# Side-chain swaps in an Fv against a hydrogenase maturation protease

The target is a hydrogenase maturation protease from a Chloroflexota bacterium.

Target sequence: MTDRVLVVGVGNDLLGDDGFGIVALRRLAARGVPAGVELLETGIAGVALAQELVAGYDAVIVLDAADSGSPPGTLKLLTVDVPDPARLGADERRALMSDMHRAVPSLALVLARALNALPPRVFILGCQPGSTDLGMGLSQPVALAVEAAVERVLEMIHVQGRAEAHPRALVETRA

Starting Fv, numbered sequentially along each chain: VH: QVQLTESGPGLVAPSQSLSITCTVSGFSLRSSIVHWVRQPPGKGLEWLVVIYFQGRADYNSALKSRLSISKDNSKSQVFLKMNSLQTDDTAMYYCARFDYDDYWGQGTTLTVSS VL: DIELTQSPATLSVTPGDSVSLSCRASQSISKVLHWYQQKSHESPRLLIKYASILDSGIPSRFSGSGSGTDFTLSINSVETEDFGMYFCQQRYDPHLTFGGGTKLEIK

Predicted structure:
């Protein structure tokens, strides 16, 4: 059985390193992905991601610039456990929505969970930005991280010489 | 089934403009990217341009000043325009989707001649 | 842009011979190099992806190797249907490029 995987690039390529997810997705598309892998480029529109997830996926991989306090260009791969907002108390929902409001992928994932459309496997591959000032182009550390991120995604979806037909859940990786 | 089909004018005079259309089926232009490649008679392959999901593009550096690309996702069509044609622009023009499996159109011949 | 230089320009061989075709990149492209076959009046046909992975339906007499800047396509025991043009393509940089081609012809 071949898994159905969505890879999503999130960000704004007019704001320096906030373009990481967009550039990485475009680079991945140029290399080519196997059948069963769908690509979605989305700026900040979390609803578009949630709507796409309704189509039914076994996994979603989100490519995003994420401030983790690491040196610029640091990659982190996270497996994500998205809470069900219906199972939280009012204070917990309010706190969650406050945090999720500031992060487009998080809001989209919560909406997908509420729509019973969240894939069983959710990954975020985040890159520490160096500069998000107005301007096109990635800083050198983040530009180098794009290549590493693309290689990581290709390994997750088993396109480079592996016999398996679908990605497996992966342990957190430090870049 | 994934298909790409090119259609164009066939013959164009020098200094005029080329407009060719790639019509796709079996996939969405919202979730896939499309390339154009050309091949002059008896010669090699030259990549021209890629159009991304939201309409941004990367162009062959040598041809960038003469190329433009656009698409209409709802019509499943990609449009390539090349200005200031010269006789050495005579070639077979392909649209293609470069995935893990490749999909190429049949190509459309452009002849630039007086 | 990343230049791909193919050599030799022409290989003249007899069916049954084994051959190797070379593609050299002007900078490292990791393993992101693909090989194509093209016969007269046809669209290019993908043979090898990511330097060494056979495309579906390609005979096992084809193989690829290499990484970085130097890549090789090998054909073990050439068959008559293998004559034609062979191109390498890099997809490492968004500005895709092709090599100039190697013609495989009957001696």
């Amino acid at each position: 059985m071949t898994d159905r995987v969505l890879v999503v690039g999130v960000g704004n390529d007019l704001l320096g390193d906030d373009g990481f997810g967009i550039v990485a997705l475009r680079r991945l598309a140029a290399r080519g992905v196997p059948a069963g892998v769908e690509l979605l480029e989305t700026g900040i529109a979390g609803v578009a991601l949630a709507q796409e997830l309704v189509a039914g996926y076994d996994a979603v991989i989100v490519l995003d610039a994420a401030d983790s306090g690491s040196p610029p260009g640091t990659l982190k791969l996270l497996t994500v456990d998205v809470p069900d907002p219906a199972r939280l108390g009012a204070d917990e929902r309010r706190a969650l929505m406050s945090d999720m409001h500031r992060a487009v992928p998080s809001l989209a994932l919560v909406l997908a969970r509420a729509l019973n459309a969240l894939p069983p496997r959710v990954f975020i591959l985040g890159c520490q930005p160096g500069s998000t000032d107005l301007g096109m182009g990635l800083s050198q550390p983040v530009a180098l991280a794009v290549e590493a991120a693309v290689e990581r995604v290709l390994e997750m979806i088993h396109v480079q010489g592996r016999a398996e037909a679908h990605p497996r859940a992966l342990v957190e990786t430090r870049a | 089934q994934v298909q790409l089909t090119e259609s164009g004018p066939g013959l164009v005079a020098p200094s005029q403009s080329l407009s060719i259309t790639c019509t796709v089926s079996g996939f969405s232009l919202r979730s896939s990217i499309v390339h154009w490649v050309r091949q002059p008679p008896g010669k090699g392959l030259e990549w021209l341009v890629v159009i991304y999901f939201q309409g941004r593009a990367d162009y062959n550096s040598a041809l960038k000043s003469r190329l433009s690309i656009s698409k209409d996702n709802s019509k499943s069509q990609v449009f390539l325009k090349m200005n200031s044609l010269q006789t050495d622009d005579t070639a077979m023009y392909y649209c293609a989707r470069f995935d893990y499996d490749d999909y190429w159109g049949q190509g459309t011949t452009l002849t630039v001649s007086s | 842009d990343i230049e791909l230089t193919q050599s030799p320009a022409t290989l003249s061989v007899t069916p049954g011979d084994s051959v190797s075709l070379s593609c050299r990149a002007s900078q490292s492209i990791s393993k992101v190099l693909h090989w194509y076959q093209q016969k007269s009046h046809e669209s290019p046909r993908l043979l090898i992806k990511y330097a060494s992975i056979l495309d579906s339906g390609i005979p096992s007499r084809f193989s690829g190797s290499g990484s970085g800047t130097d890549f090789t396509l090998s054909i073990n025991s050439v068959e008559t249907e293998d004559f034609g043009m062979y191109f390498c393509q890099q997809r490492y940089d968004p500005h895709l490029t092709f090599g100039g081609g190697t013609k495989l012809e009957i001696k």

All structures and effects on binding come from computational prediction, not measurement.

Variant 1. With VH F53V and VH Y100G, the predicted hold on the target loosens sharply, and the Fv has no reliable placement. In the baseline, VH F53 lies against target L25, A29, L39 and E41, between a helix and a strand. VH Y100 covers target loop residues V33, P34 and V159 and hydrogen-bonds to the V33 and V159 backbones. Both swaps remove aromatic surface, and either could cause the loss.

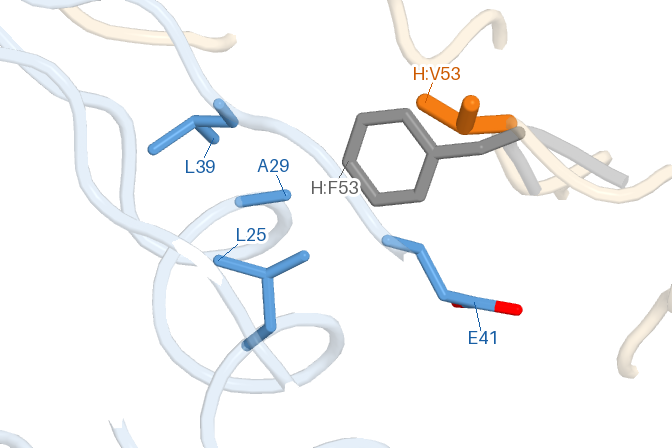
VH F53V overlaid on the baseline pose near target L25, A29, L39 and E41, with the old side chain gray, the new one orange and target residues blue. These views use one predicted model apiece and draw its polar contacts as dashes; the description keeps to bonds found in a majority of the models.

Variant 2. For the VH F53L and VL P94S variant, predicted binding strength shrinks greatly. No dependable pose emerges, so new contacts are unknown. Leucine keeps VH 53 hydrophobic but may fit its patch poorly, while serine replaces the rigid proline that rests on target R27.

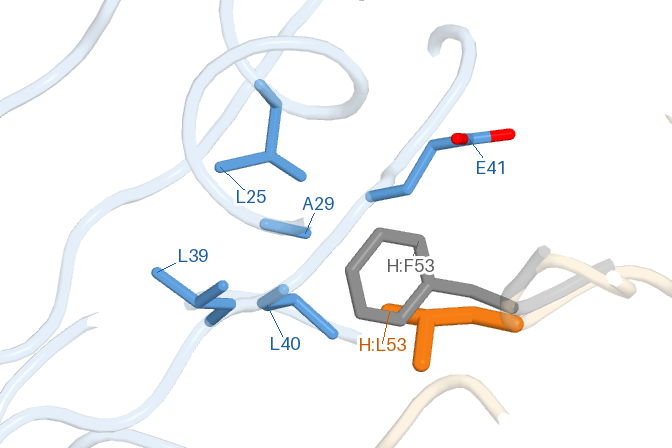
VH F53L overlaid on the baseline pose beside target L25, A29, L39 and E41.

Variant 3. Per the model, VL Y50I with VL I53E probably lowers affinity steeply, leaving the binding mode unresolved. VL Y50 hydrogen-bonds to the backbone of target R31 and G32, which an isoleucine side chain cannot do. Both original residues also touch target Q160, where glutamate would put a charge in place of a nonpolar contact.

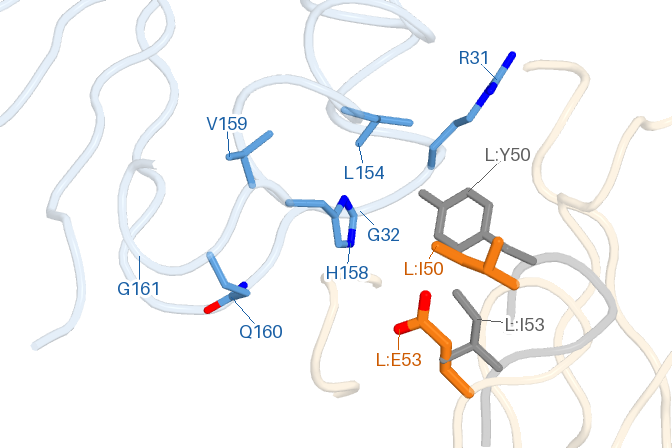
VL Y50I and VL I53E near target R31, G32 and Q160.

Variant 4. VH S31A with VH Y52N probably impairs binding severely, and the model cannot place the Fv with confidence. VH S31 only grazes target E38 and L39, whereas VH Y52 leans on the helix at target R26. Losing that ring seems the likelier cause, although the swaps are not tested separately.

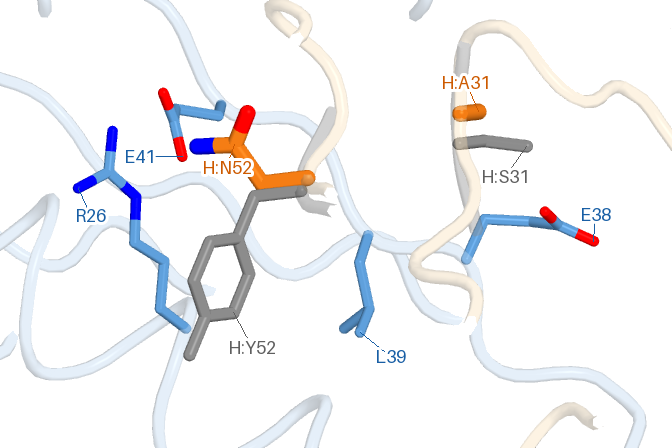
VH Y52N and VH S31A overlaid on the baseline pose near target R26, E38 and L39.

Variant 5. VH Q54L with VL Y92W is a large predicted regression from the baseline, without a trustworthy pose. VH Q54 hydrogen-bonds to the backbone of target E41, and leucine has no polar group to offer that strand. VL Y92 touches target E147 and bonds through its backbone to target R27, a setting that tryptophan may crowd.

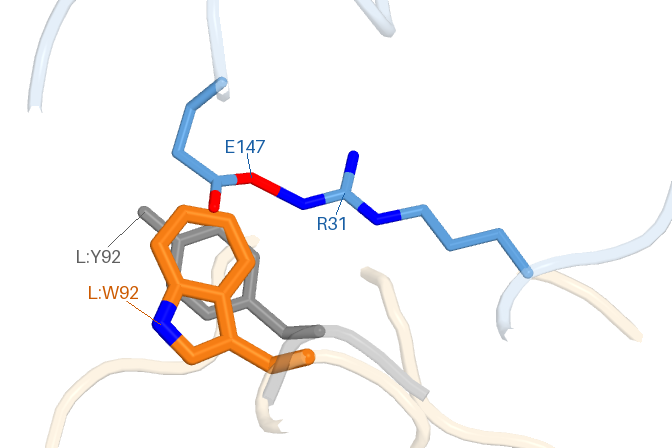
VL Y92W beside target R31 and E147.

Variant 6. With VH S31A and VH R56K, affinity is expected to decrease sharply, and the docking becomes uncertain. VH R56 forms a salt bridge with target D13 while lying against the like-charged target R26. Lysine keeps the charge, so the loss may reflect a need for arginine's reach and flat guanidinium group, or for the hydroxyl at VH 31.

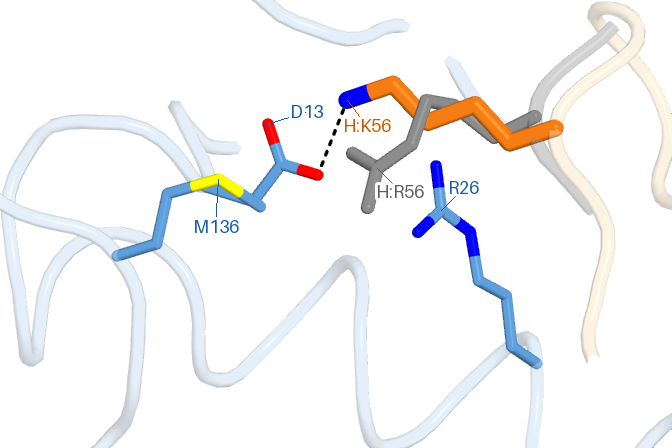
VH R56K near target D13, R26 and M136.

Variant 7. With VH S31Y and VL P94D, the modelled hold loosens greatly and no credible complex forms. Tyrosine may be too large beside target E38 and L39. Aspartate could in principle pair with target R27, but it is short and replaces a proline that may shape CDR-L3.

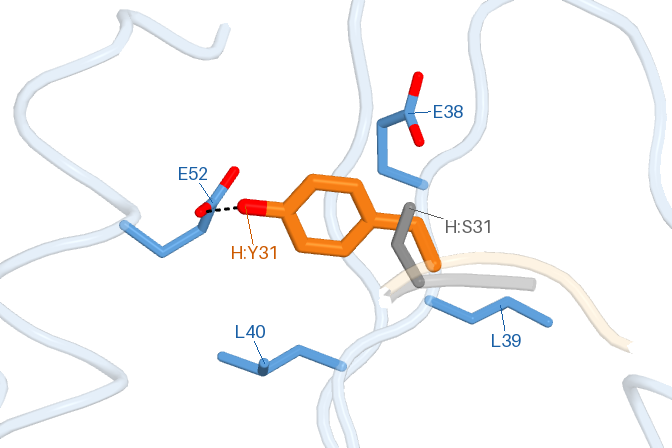
VH S31Y near target E38, L39 and E52.

Variant 8. For the VH Y52Q and VH F53L variant, computed binding strength falls steeply, again with no settled pose. These adjacent CDR-H2 rings together cover target L25, R26, A29, L39 and E41. Removing both plausibly takes away much of the loop's packing surface.

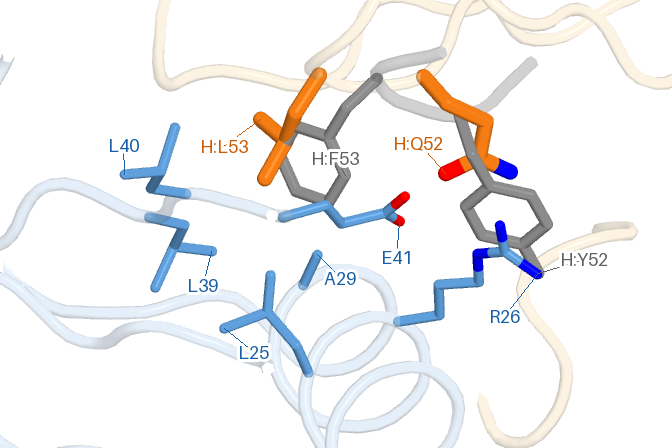
VH F53L and VH Y52Q beside target L25, R26, A29 and L39.

Variant 9. Per the model, VL Y50Q with VL R91E probably lowers affinity greatly, and the placement is unreliable. Both original residues hydrogen-bond to the backbone of target R31, and VL R91 also lies along that residue. Glutamate might seem suited to a target arginine, but it cannot donate a hydrogen bond to a backbone carbonyl. Glutamine can, but lacks the tyrosine's ring.

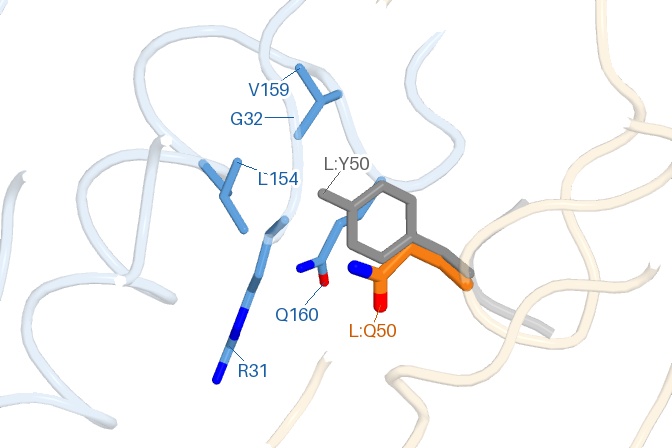
VL Y50Q overlaid on the baseline pose near target R31, G32 and Q160.

Variant 10. VH Y52E with VL R91W probably impairs binding severely, giving no well-defined complex. Any attraction between the new glutamate and target R26 does not rescue the pair. The ring at VH 52 is lost once more, and a rigid indole may not reproduce the contacts of VL R91 with target R31.

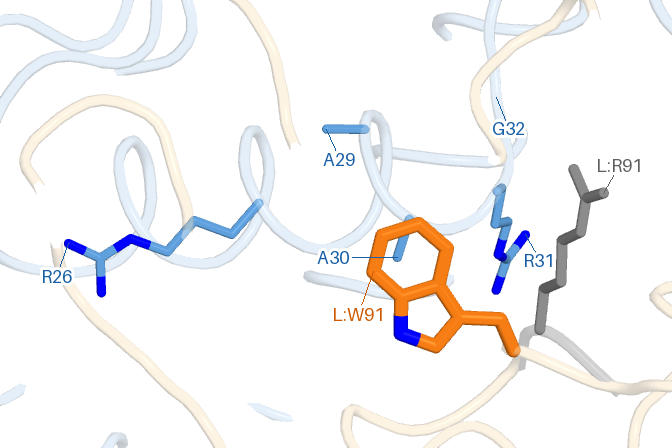
VL R91W overlaid on the baseline pose near target A30, R31 and G32.

Variant 11. VH D99T with VL Y92N falls far below the baseline in predicted binding, with the pose in doubt. VH D99 hydrogen-bonds to the backbone of target V33, and threonine may not match that geometry. Asparagine at VL 92 could keep the backbone bond to target R27 but offers less surface to target E147.

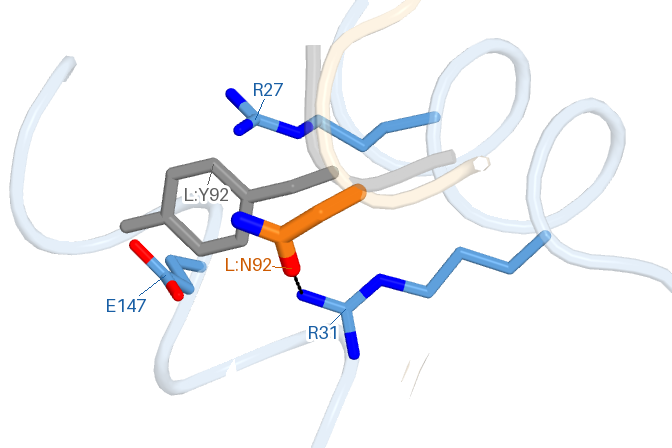
VL Y92N near target R27, R31 and E147.

Variant 12. With VH S31T and VH Y52F, affinity is expected to increase, and this variant becomes the baseline. Where serine made only glancing contact, VH T31 hydrogen-bonds to target E38 and sits against target L39, consistent with a use for both its hydroxyl and its methyl. VH F52 stays on target R26, suggesting that the ring matters more than the tyrosine hydroxyl. Elsewhere, VL P94 gains target A30, VH R56 loses its packing against target R26, and VH Y100 loses its bond to target V159. Neither swap can be credited alone.

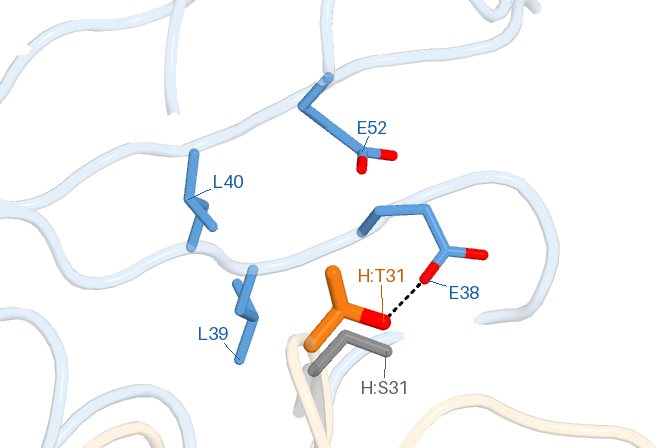
VH S31T beside target E38, L39 and E52.

Variant 13. With VH Q54N and VH F98N, the predicted hold loosens, so the baseline stands. VH N54 still touches target E41 and hydrogen-bonds to it and to target R26, but the bond to the E41 backbone is gone, as is that between VH T31 and target E38. VH 98 only brushes target A29 and A30 in either form. New contacts of VH R56 with target L14 and VL Y50 with target R31 do not compensate, perhaps because the grip on the strand is poorer.

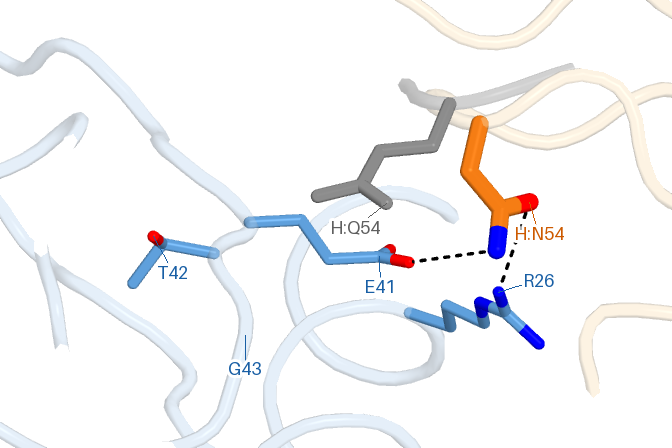
VH Q54N near target R26, E41 and T42.

Variant 14. For the VH F53M and VL P94E variant, predicted binding strength grows, and both swaps enter the baseline. VH M53 keeps target L25, L39 and E41 but gives up A29. Its flexible, unbranched chain may fit where valine and leucine do not. VL E94 keeps target R27 and A30, reaches R26, and adds a salt bridge to R27 and a hydrogen bond to its backbone. Glutamate may span a gap that serine and aspartate cannot, though those variants carry other swaps too. VH T31 also gains packing on target E38 and a backbone pairing with target L39, and the VH Q54 backbone now bonds to target E41.

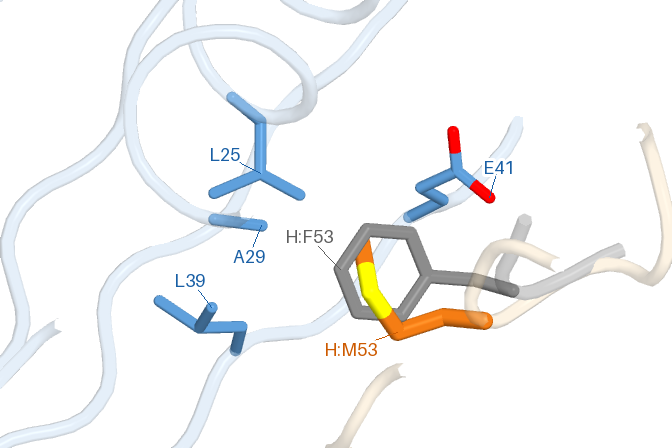
VH F53M beside target L25, A29, L39 and E41.

Variant 15. Per the model, VH D99L with VH Y100K probably lowers affinity, and the baseline is kept. VH L99 touches target A29 and takes over the backbone pairing with target V33 from VH 100. VH K100 keeps target P34 but leaves V159 and Q160, forming a salt bridge with target E38 and a bond to the target V37 backbone. VH T31 loses its E38 packing and L39 pairing, and VH M53 leaves target L39. These losses appear to outweigh the new bonds and small VL gains at target R31 and G32.

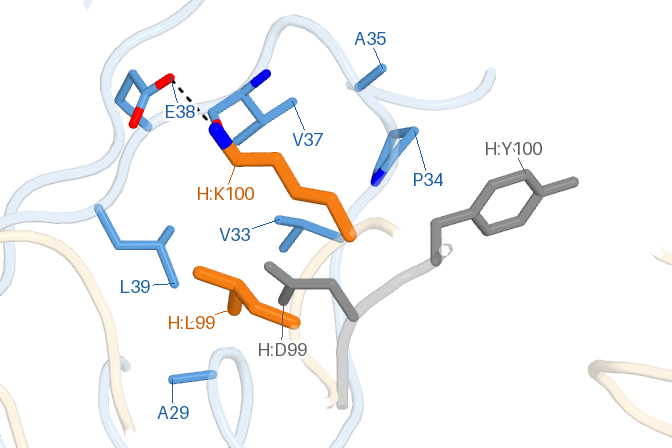
VH Y100K and VH D99L near target V33, P34, V37 and E38, with the baseline binder overlaid on the new pose.

Variant 16. VH I33V with VH Y100P probably impairs binding severely and yields no reliable pose. Valine shortens the side chain touching target A29. Proline removes the ring covering target P34, V159 and Q160, and has no amide hydrogen, which may disrupt backbone pairing with target V33.

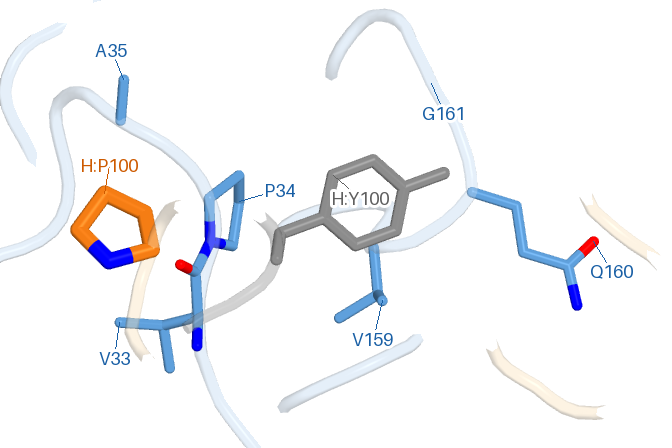
VH Y100P overlaid on the baseline pose near target V33, P34, V159 and Q160.

The best design overall is variant 14, carrying VH S31T, VH Y52F, VH F53M and VL P94E. Its predicted binding is far better than that of the starting Fv, and its interface is modelled with confidence.

Final sequence: VH: QVQLTESGPGLVAPSQSLSITCTVSGFSLRTSIVHWVRQPPGKGLEWLVVIFMQGRADYNSALKSRLSISKDNSKSQVFLKMNSLQTDDTAMYYCARFDYDDYWGQGTTLTVSS VL: DIELTQSPATLSVTPGDSVSLSCRASQSISKVLHWYQQKSHESPRLLIKYASILDSGIPSRFSGSGSGTDFTLSINSVETEDFGMYFCQQRYDEHLTFGGGTKLEIK

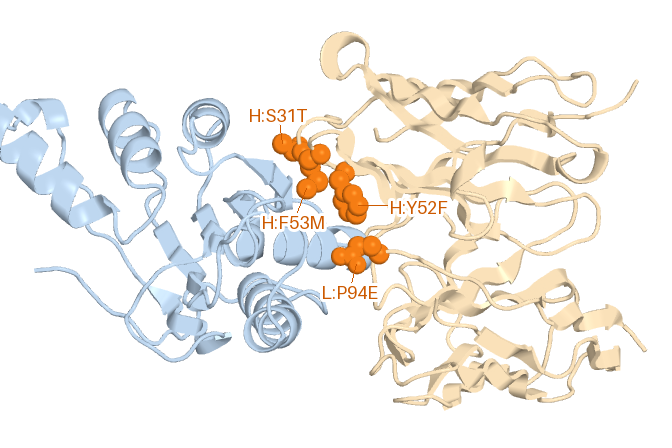
The final complex, with the target pale blue, the binder pale orange and side chains that differ from the start as orange spheres.

Because every variant pairs two swaps, preferences at single positions are inferences. Along the target helix from L25 to R31, the predictions favor a ring at VH 52 against R26, a long acidic side chain at VL 94 for R27, and VL Y50, R91 and Y92 around R31. At the target strand from E38 to E41, they favor threonine at VH 31, a well-fitting hydrophobe such as methionine at VH 53, and glutamine at VH 54 to reach the backbone. VH D99 and Y100 hold the target loop at V33 and P34, while VH R56 and R30 form salt bridges with target D13 and E52.

The predictions disfavor variants with polar replacements for the rings at VH 52 and VH 100, branched aliphatic residues at VH 53, or substitutions at VL 50, 91 and 92. A new salt bridge appears useful when it adds to existing packing and backbone bonds, but not when it comes at their expense.